The target is DNA polymerase subunit beta from Mucilaginibacter; the chain shown may be only one domain of it. The binder is a nanobody of 115 residues. Both chains are numbered sequentially from their first residue.

Target sequence: MLQDSPIFQSQEFINLCEVHKIKELYAFGSLAKGTATDDSDVDLIVELYETDPVFKGKLLLSLYSKLESYFKKKVDLLTFDSIKNPILEEYIGTSKQIVYARELQES

Starting binder sequence: QVQLQESGGGLVQAGGSLRLSCAVSGISSSVEFSYWYRQAPGKQRELVAIISSRGRTEYADSAKGRFTISRDNTKNTVYLQMDNLKPEDTAVYYCNAYHGGRFYWGQGTQVTVSS

In silico complex, binder last:
């Protein structure tokens, strides 16, 4: 399972997700399908607790910057609201894997 | 292919004004978020202003009351009106945009405020 990889189990990654109030984070594309190379982008979809558009936009920009620094690769960071293309939606639905969930961190 | 091009930078006296423009090409619809960032030499990038697709705005504390972000959807262009400029506003100003899960960056435009 992709979420069991060391890169998604590190305290640094988990703290990054918690600071940004992430509800759920998914990987898709080559990373989720196991075909990623050193030159591959990291394709992610995030669900945030934040609903205000401006604060959400600020969180997305901050999160994007921190994720690129963490992975040392280019990151695509989608939200479910931004997916309007049915072909893209199906592609994501067939390949996505969860890599962080706030509910799984609670005790 | 999405491209962002800043313009309107230059040298200005303290207390003066500049209007920066960011022309967006390669997108036929409104972008979800548009941002103005700045970076002075040796400093971290600083978010200056953000505008949502519906026109909601927010500013950094350093910019509140002096800077105004706006958008002209007919020209697909985002603006930053900068008034009462101070020497500490000297930086390279970048526009960027979030659309379709991706961030796009401009090349930057230099703003220099002399005392």
């Amino acid at each position: 399972m992709l979420q069991d990889s060391p890169i998604f189990q590190s305290q640094e990654f988990i703290n990054l997700c918690e600071v940004h109030k992430i509800k759920e984070l998914y990987a898709f594309g080559s990373l989720a399908k196991g075909t990623a190379t050193d030159d591959s982008d990291v394709d992610l979809i995030v669900e945030l607790y934040e609903t205000d558009p401006v604060f959400k936009g600020k969180l997305l920009l901050s999160l994007y910057s921190k994720l690129e620094s963490y992975f040392k690769k280019k990151v695509d960071l989608l939200t479910f609201d931004s997916i309007k293309n049915p072909i893209l939606e199906e592609y994501i639905g067939t390949s996505k894997q969860i890599v962080y969930a706030r509910e799984l961190q609670e005790s | 292919q999405v491209q962002l091009q800043e313009s309107g930078g230059g040298l200005v006296q303290a207390g003066g004004s500049l209007r920066l423009s960011c022309a967006v090409s390669g997108i036929s619809s409104s972008v979800e978020f548009s941002y103005w960032y700045r970076q002075a030499p040796g400093k971290q990038r600083e978010l200056v202003a953000i505008i949502s697709s519906r026109g909601r705005t927010e500013y950094a504390d350093s910019a509140k009351g002096r800077f105004t972000i706006s958008r002209d959807n007919t020209k697909n262009t985002v603006y930053l009106q900068m008034d009462n400029l101070k020497p500490e506003d000297t930086a390279v100003y970048y526009c960027n945009a979030y659309h379709g899960g991706r961030f796009y960056w401009g090349q930057g435009t230099q703003v220099t405020v002399s005392s």

The target site combines a greasy helical surface (P53, V54, G57, L60, L61, Y64), with lysines K56 and K58 among these residues, and a strand running from V75 to L78. D41 and K74 lie in nearby loops, and S82 sits in another helix.

In the starting model, binder CDR1 residues F33 and Y35 cover the helix around target G57. CDR2 contributes I50, R56 and E58, which reach target residues D52, P53's neighbour V54, G57 and K58. In CDR3, Y98 and G101 hydrogen-bond to the backbone of target L77, R102 pairs with target D76, and F103 fills against target L60, L61 and Y64. Framework residues Y37, L47 and W105 add contacts at the edges.

Structures and outcomes here are all computed, and no affinity has been measured. Each trial is compared with the baseline, the best design so far.

## Trial 1: Y35→N + G100→E + G101→D + F103→Y

The complex formed by the target and the binder bearing Y35→N + G100→E + G101→D + F103→Y is predicted to be far looser than with the baseline, which stays unchanged. In the baseline, Y35 rests on target G57 and L61 and its side chain hydrogen-bonds to the backbone of G57. G101 shares a backbone hydrogen bond with target L77, and F103 covers L60, L61 and Y64. The variant's placement is too uncertain to read new contacts. One plausible contributor is N35, which lacks the aromatic ring, but the four swaps are not separated.

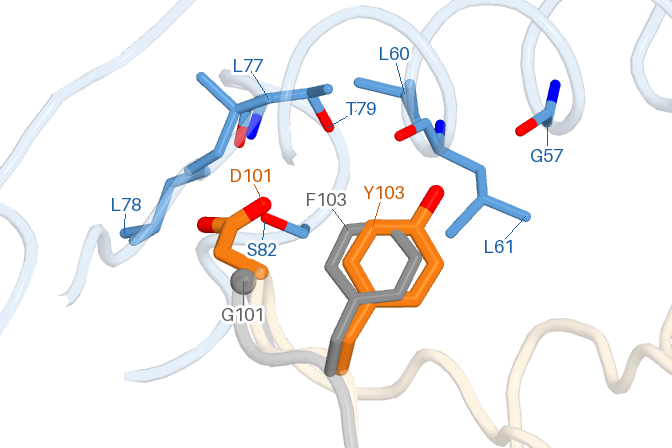
Close-up of G101→D and F103→Y laid onto the earlier design's pose, with the old side chains gray, the new ones orange and target residues G57, L60, L61, L77, L78, T79 and S82 blue. These views use one predicted model apiece and draw its polar contacts as dashes; the text counts only contacts that most of the models share.

## Trial 2: R56→N + T57→H + H99→Y

Here is the call for R56→N + T57→H + H99→Y: predicted binding is up, and all three swaps enter the baseline. In CDR2, R56 gives up its salt bridge with target D52 and its contact with V54; N56 sits against P53 instead. Position 57 only grazes V54 before and after, and position 99 has no steady contact either way. Elsewhere, F33 reaches target L60, and binder E58 forms a salt bridge with target K58. Removing the positive charge at 56 may leave E58 freer to pair with that lysine, though the swaps arrive together.

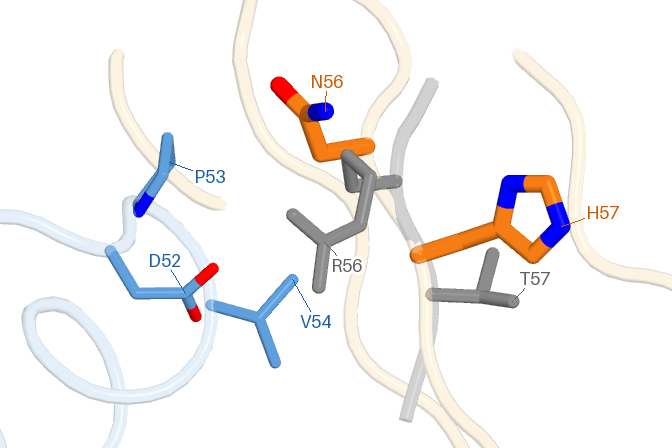
Close-up of R56→N and T57→H with target residues D52, P53 and V54.

## Trial 3: F33→L + I50→L + E58→I + G101→R

F33→L + I50→L + E58→I + G101→R in the binder is expected to lower affinity for the target by a wide margin, so the baseline holds. F33 and I50 both lie over target G57, E58 touches V54 and pairs with target K58, and G101 is joined to L77 through the backbone. No dependable pose emerges for the variant. Isoleucine at 58 carries no charge to answer target K58, which probably hurts, but three other swaps could share the blame.

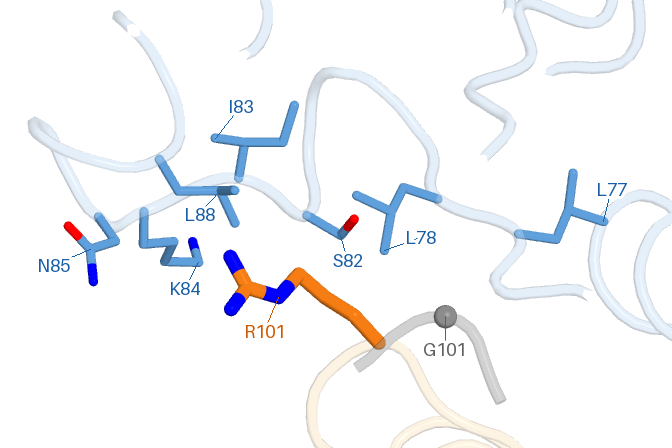
Close-up of G101→R with target residues L77, L78, S82, I83, K84, N85 and L88.

## Trial 4: S52→Y + Y98→G + G101→K + F103→I

Curator note: with S52→Y + Y98→G + G101→K + F103→I in place, the binder plausibly binds the target much worse, as a prediction, and the baseline is kept. S52 in CDR2 makes only light contact with target P53. The CDR3 positions matter more to the existing interface: Y98 lies on L60 and hydrogen-bonds to the L77 backbone, G101 also bonds to L77, and F103 covers L60, L61 and Y64. The model cannot place the variant reliably. Glycine at 98 offers no side chain to replace tyrosine's contacts, a likely but unisolated loss.

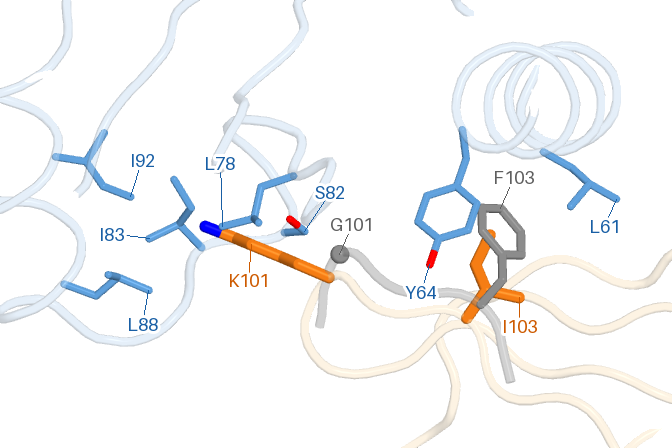
Close-up of G101→K and F103→I laid onto the earlier design's pose, with target residues L61, Y64, L78, S82, I83, L88 and I92.

## Trial 5: F33→Y + F103→S

What is modeled in this case is F33→Y + F103→S, and it appears to impair predicted binding to the target severely. The baseline does not change. F33 sits in CDR1 against target P53, G57 and L60; F103 sits in CDR3 against L60, L61 and Y64. Tyrosine keeps an aromatic ring at 33, whereas serine is much smaller than phenylalanine at 103. With no trustworthy pose for the pair, the contacts do not show which swap, or which combination, causes the drop.

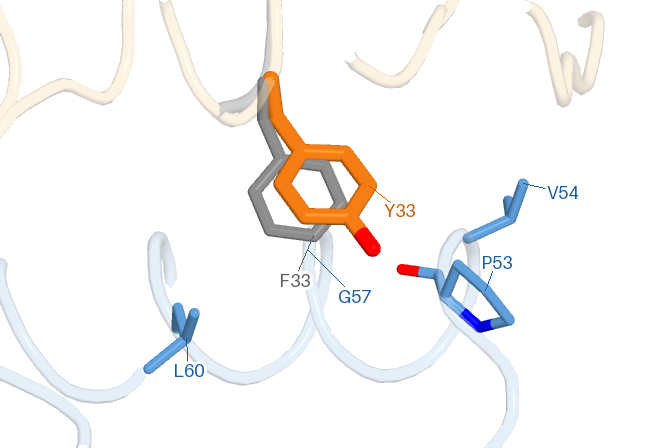
Close-up of F33→Y laid onto the earlier design's pose, with target residues P53, V54, G57 and L60.

## Trial 6: F33→Y + E58→D

In the F33→Y + E58→D variant, predicted recognition of the target is improved over the baseline, and both swaps are carried forward. Y33 keeps the contacts of F33 with target P53, G57 and L60, and its side chain adds a hydrogen bond to the P53 backbone. D58 preserves the contact with V54 and the salt bridge with target K58, using a shorter acid. The added hydroxyl at 33 is a reasonable source of the gain, but no variant here tests either swap alone.

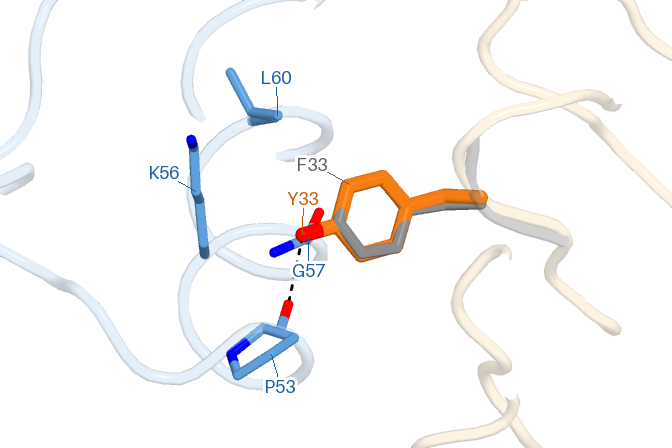
Close-up of F33→Y with target residues P53, K56, G57 and L60.

## Trial 7: Y33→G + N96→P

The complex formed by the target and the binder bearing Y33→G + N96→P is predicted to be far looser than with the baseline, which remains in place. Y33 is the CDR1 residue that touches target P53, G57 and L60 and hydrogen-bonds to the P53 backbone. N96, in CDR3, has only slight contact with L61. The variant has no well-defined placement. Glycine removes the whole side chain at 33, which likely contributes; the share due to proline at 96 is unknown.

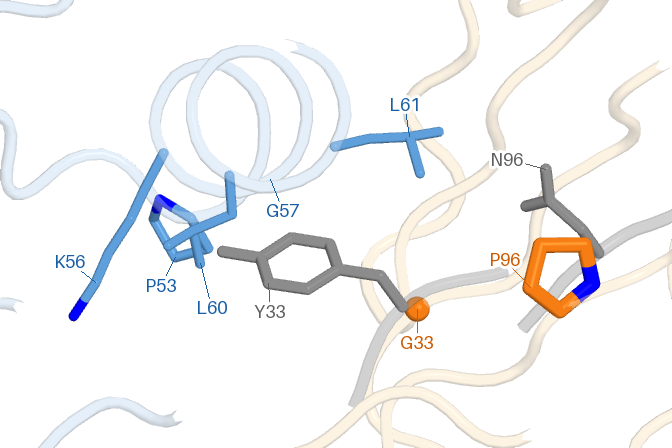
Close-up of Y33→G and N96→P with target residues P53, K56, G57, L60 and L61.

## Trial 8: N56→G + H57→T + Y99→D

Here is the call for N56→G + H57→T + Y99→D: predicted binding is down, plainly rather than drastically, and the baseline stands. N56 loses its contact with target P53, and G56 only brushes V54. Position 57 still has a marginal contact with V54, and position 99 still has no steady partner. Y37 also loses L61, and D58 loses V54. Glycine has no side chain with which to hold P53, a likely part of the decline, though the three swaps are tested together.

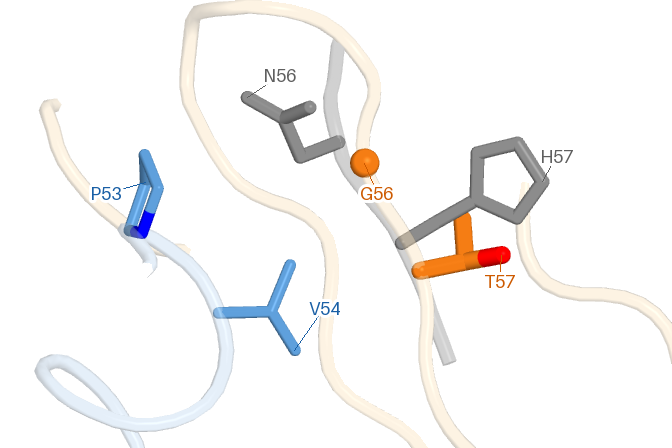
Close-up of N56→G and H57→T with target residues P53 and V54.

## Trial 9: Y35→N + D58→R

Y35→N + D58→R in the binder is expected to lower affinity for the target greatly, leaving the baseline as it was. This time the pose can be read. N35 has no steady contact where Y35 held target G57 and L61. R58 drops the salt bridge with target K58, pairs with D52 instead, and touches V54 and F55. Y33 loses L60 and N56 loses P53. Arginine's positive charge is a poor match for nearby target K58, which may outweigh the new pairing, but N35 is a second possible cause.

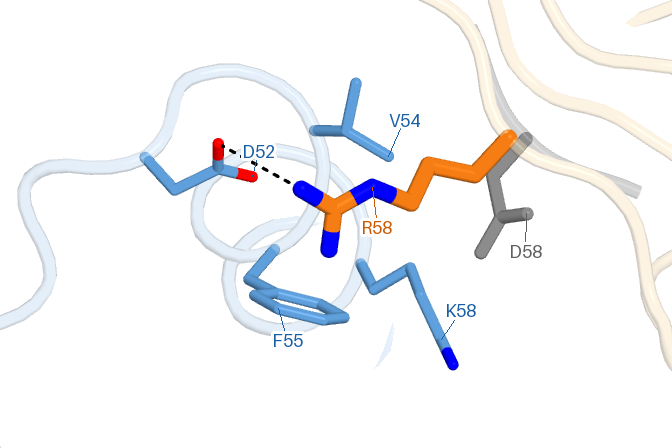
Close-up of D58→R with target residues D52, V54, F55 and K58.

## Trial 10: Y35→N + H57→F + Y98→W

Curator note: with Y35→N + H57→F + Y98→W in place, the binder plausibly binds the target much worse, according to the prediction. The baseline is retained. Y35 supports the centre of the interface at target G57 and L61, while H57 lies at its margin near V54. Y98 contacts L60 and hydrogen-bonds to the L77 backbone. The new arrangement is unresolved. Tryptophan keeps an aromatic surface at 98 but lacks tyrosine's hydroxyl, a possible cost that cannot be separated from the change at 35.

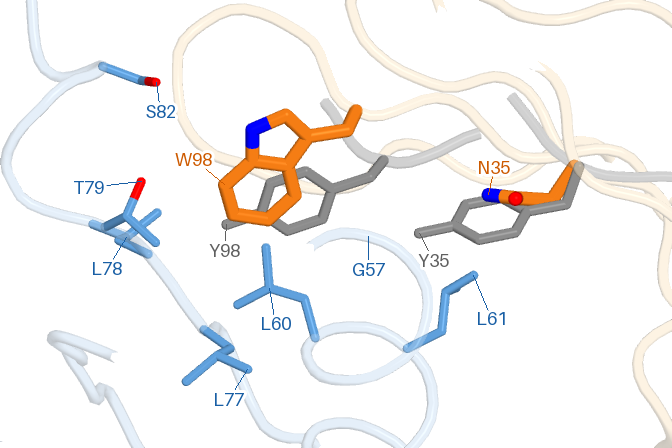
Close-up of Y35→N and Y98→W with target residues G57, L60, L61, L77, L78, T79 and S82.

## Trial 11: Y33→Q + G101→K + R102→Y

What is modeled in this case is Y33→Q + G101→K + R102→Y, and it appears to impair predicted binding to the target severely; none of the swaps is adopted. Y33 holds target P53, G57 and L60, and G101 bonds backbone to backbone with L77. In the baseline, R102 forms salt bridges with target D41 and D76, despite having the like-charged K74 close by. The variant yields no reliable contacts. Tyrosine cannot supply arginine's positive charge to the two aspartates, a probable but not isolated loss.

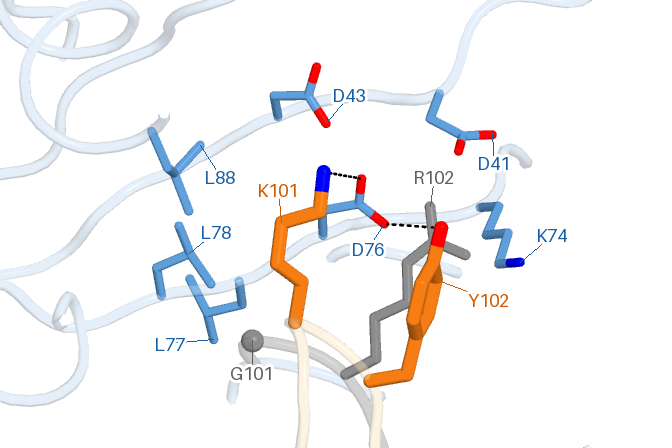
Close-up of G101→K and R102→Y with target residues D41, D43, K74, D76, L77, L78 and L88.

## Trial 12: D58→G + Y98→F + G101→M

In the D58→G + Y98→F + G101→M variant, predicted recognition of the target is far poorer than in the baseline, which carries on unchanged. D58 touches target V54 and pairs with target K58. Y98 lies against L60 and hydrogen-bonds to the L77 backbone, next to the backbone link between G101 and L77. The model gives no firm placement after the swaps. Phenylalanine retains the ring at 98 but cannot make the side-chain hydrogen bond, which may contribute alongside the changes at 58 and 101.

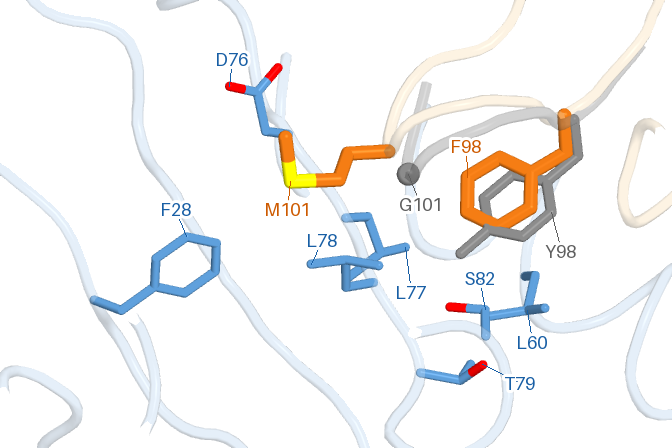
Close-up of Y98→F and G101→M with target residues F28, L60, D76, L77, L78, T79 and S82.

## Trial 13: E32→R + Y33→F + R102→Y + F103→L

The complex formed by the target and the binder bearing E32→R + Y33→F + R102→Y + F103→L is predicted to be far looser than with the baseline, which is kept. E32 in CDR1 touches target S82, Y33 holds the P53 region, R102 pairs with D41 and D76, and F103 covers L60, L61 and Y64. Their replacements have no dependable pose. F33 already served in an earlier baseline, so its return alone seems unlikely to explain so large a drop; the other three swaps remain entangled.

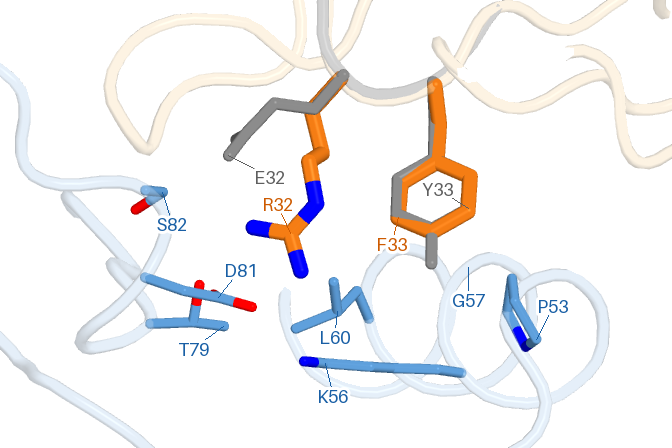
Close-up of E32→R and Y33→F laid onto the earlier design's pose, with target residues P53, K56, G57, L60, T79, D81 and S82.

## Trial 14: Y33→Q + D58→M

Here is the call for Y33→Q + D58→M: predicted binding is sharply down, and the baseline persists. Y33 contributes aromatic contact with target P53, G57 and L60 plus a hydrogen bond to the P53 backbone. D58 contributes contact with V54 and a salt bridge with target K58. Neither replacement can be located with confidence. Methionine is uncharged and cannot restore that salt bridge, a likely handicap, while glutamine's loss of the ring at 33 may also matter.

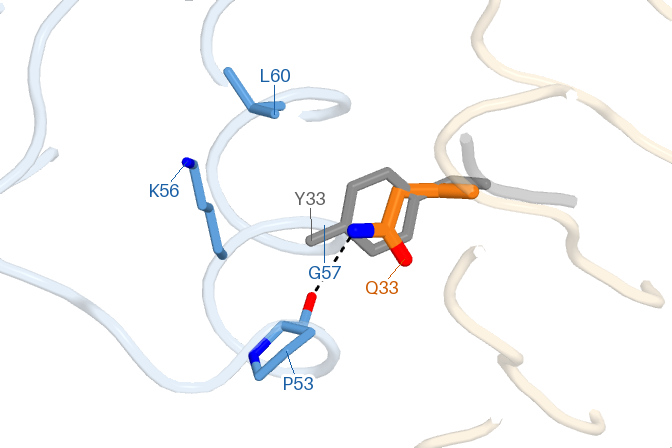
Close-up of Y33→Q with target residues P53, K56, G57 and L60.

## Trial 15: V31→P + R54→N + G100→R + F103→S

V31→P + R54→N + G100→R + F103→S in the binder is expected to raise affinity for the target, and all four swaps join the baseline. Positions 31 and 54 have no steady target contact before or after. R100 lightly touches D76 and L78, where G100 touched only L78. S103 keeps Y64 but gives up L60 and L61. Meanwhile N96 gains contact with L61, and both Y98 and R102 gain Y64. The smaller serine may leave room for these neighbours, although the combined trial cannot prove it.

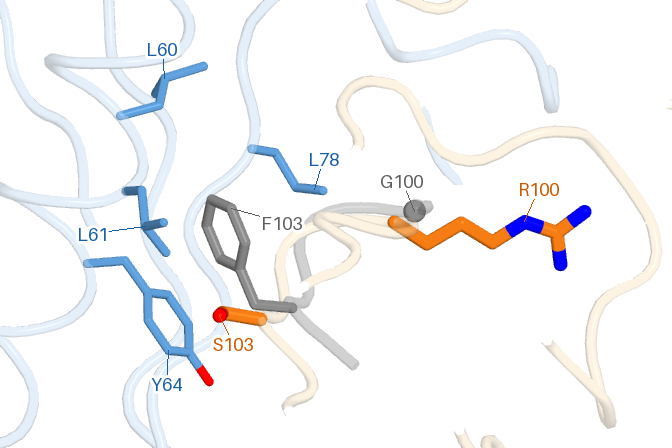
Close-up of G100→R and F103→S with target residues L60, L61, Y64 and L78.

## Trial 16: Y35→R + S103→N

Curator note: with Y35→R + S103→N in place, the binder plausibly binds the target much worse, again as a prediction, and the baseline is unchanged. Y35 lies on target G57 and L61 and hydrogen-bonds to the G57 backbone; S103 touches Y64. Neither new residue has a reliable position. Arginine replaces an aromatic ring with a flexible, charged chain, probably a poor exchange beside L61, but the effect of N103 is not isolated.

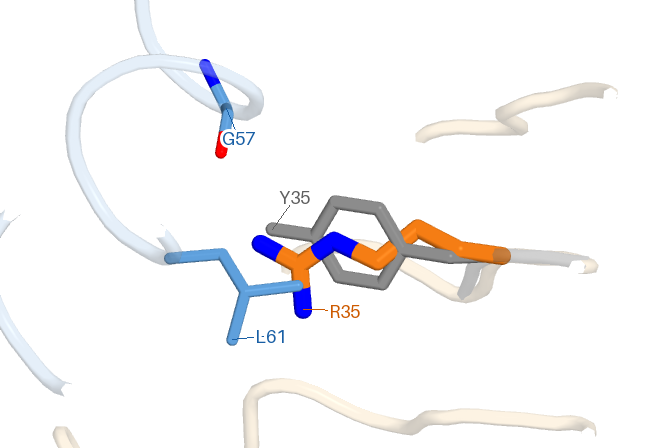
Close-up of Y35→R laid onto the earlier design's pose, with target residues G57 and L61.

## Trial 17: R102→K + S103→L

What is modeled in this case is R102→K + S103→L, and it appears to impair predicted binding to the target severely, so the baseline remains. K102 retains the salt bridges with target D41 and D76 but loses contact with Y64. L103 touches L61 and Y64, and its backbone hydrogen-bonds to Y64. In return, N96 loses L61 and Y98 loses Y64. The bulkier leucine may displace these neighbours, but the contacts, several of them favorable, do not fully explain the size of the drop.

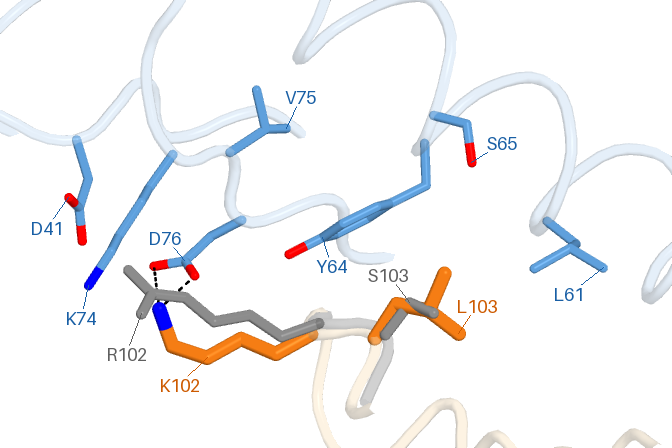
Close-up of R102→K and S103→L with target residues D41, L61, Y64, S65, K74, V75 and D76.

## Trial 18: N56→G + G101→E + S103→A

In the N56→G + G101→E + S103→A variant, predicted recognition of the target is far poorer than in the baseline, and no swap is kept. The binder's pose shifts. G56 loses P53 and only skims V54; A103 still touches Y64. E101 retains the backbone bond to L77 and lies against D76 and L78. I50 gains V54, while D58 loses V54 and R102 loses its contact with D76's surface. Placing an acid at 101 beside target D76 probably introduces repulsion, though the other swaps may contribute.

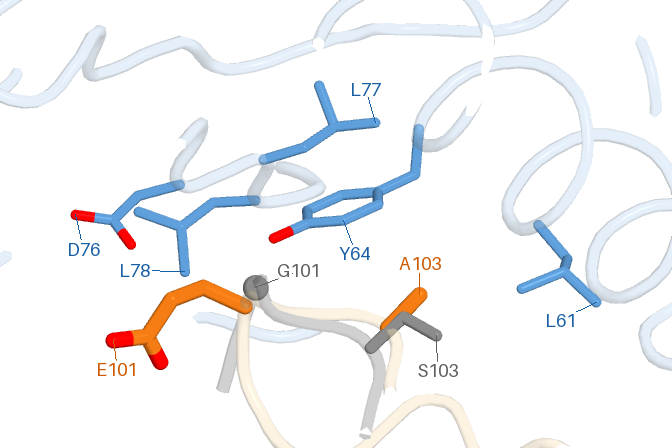
Close-up of G101→E and S103→A with target residues L61, Y64, D76, L77 and L78.

## Overall best

The best design overall is the one reached in trial 15. It carries V31→P, F33→Y, R54→N, R56→N, T57→H, E58→D, H99→Y, G100→R and F103→S, and is predicted to bind far better than the starting design.

Final binder sequence: QVQLQESGGGLVQAGGSLRLSCAVSGISSSPEYSYWYRQAPGKQRELVAIISSNGNHDYADSAKGRFTISRDNTKNTVYLQMDNLKPEDTAVYYCNAYYRGRSYWGQGTQVTVSS

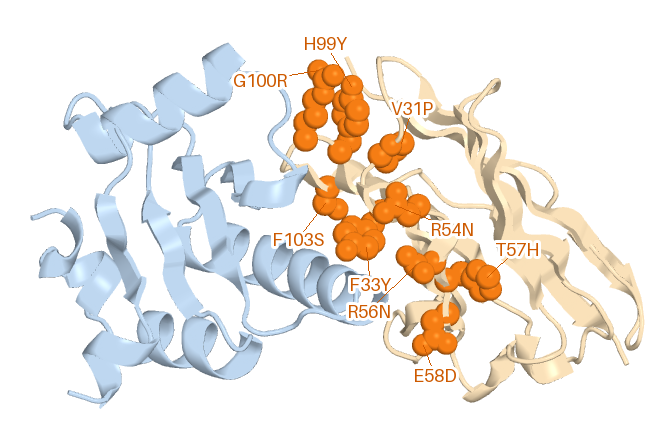
The whole final complex, with the target pale blue, the binder pale orange and the side chains that differ from the start shown as orange spheres.

## What this target wants from a binder

The predictions favor aromatic residues on the helical surface. Tyrosine at 35 covers target G57 and L61, and every variant replacing it falls far behind, always with other swaps present. At 33, an aromatic residue suits P53, G57 and L60; tyrosine adds a hydrogen bond, but its benefit depends on the accompanying changes.

Position 58 favors a short acid facing target K58. Uncharged or positive replacements all accompany large losses. At 56, asparagine's contact with P53 appears useful, and glycine is best avoided.

In CDR3, the safest choices are tyrosine at 98, glycine at 101 and arginine at 102. They respectively serve L60 and the L77 backbone, the backbone link to L77, and the acidic pair D41 and D76. Every tested departure from these residues comes with a large predicted loss, though never alone. Lysine at 102 shows that keeping the charge does not guarantee success.

Position 103 depends most on context. Serine fails in one combination and succeeds in another, where neighbours gather around L61 and Y64. With that arrangement in place, the predictions favor keeping serine and avoiding bulk that might disturb it. Positions 31, 54 and 99 lack steady contacts, so their individual value remains unknown.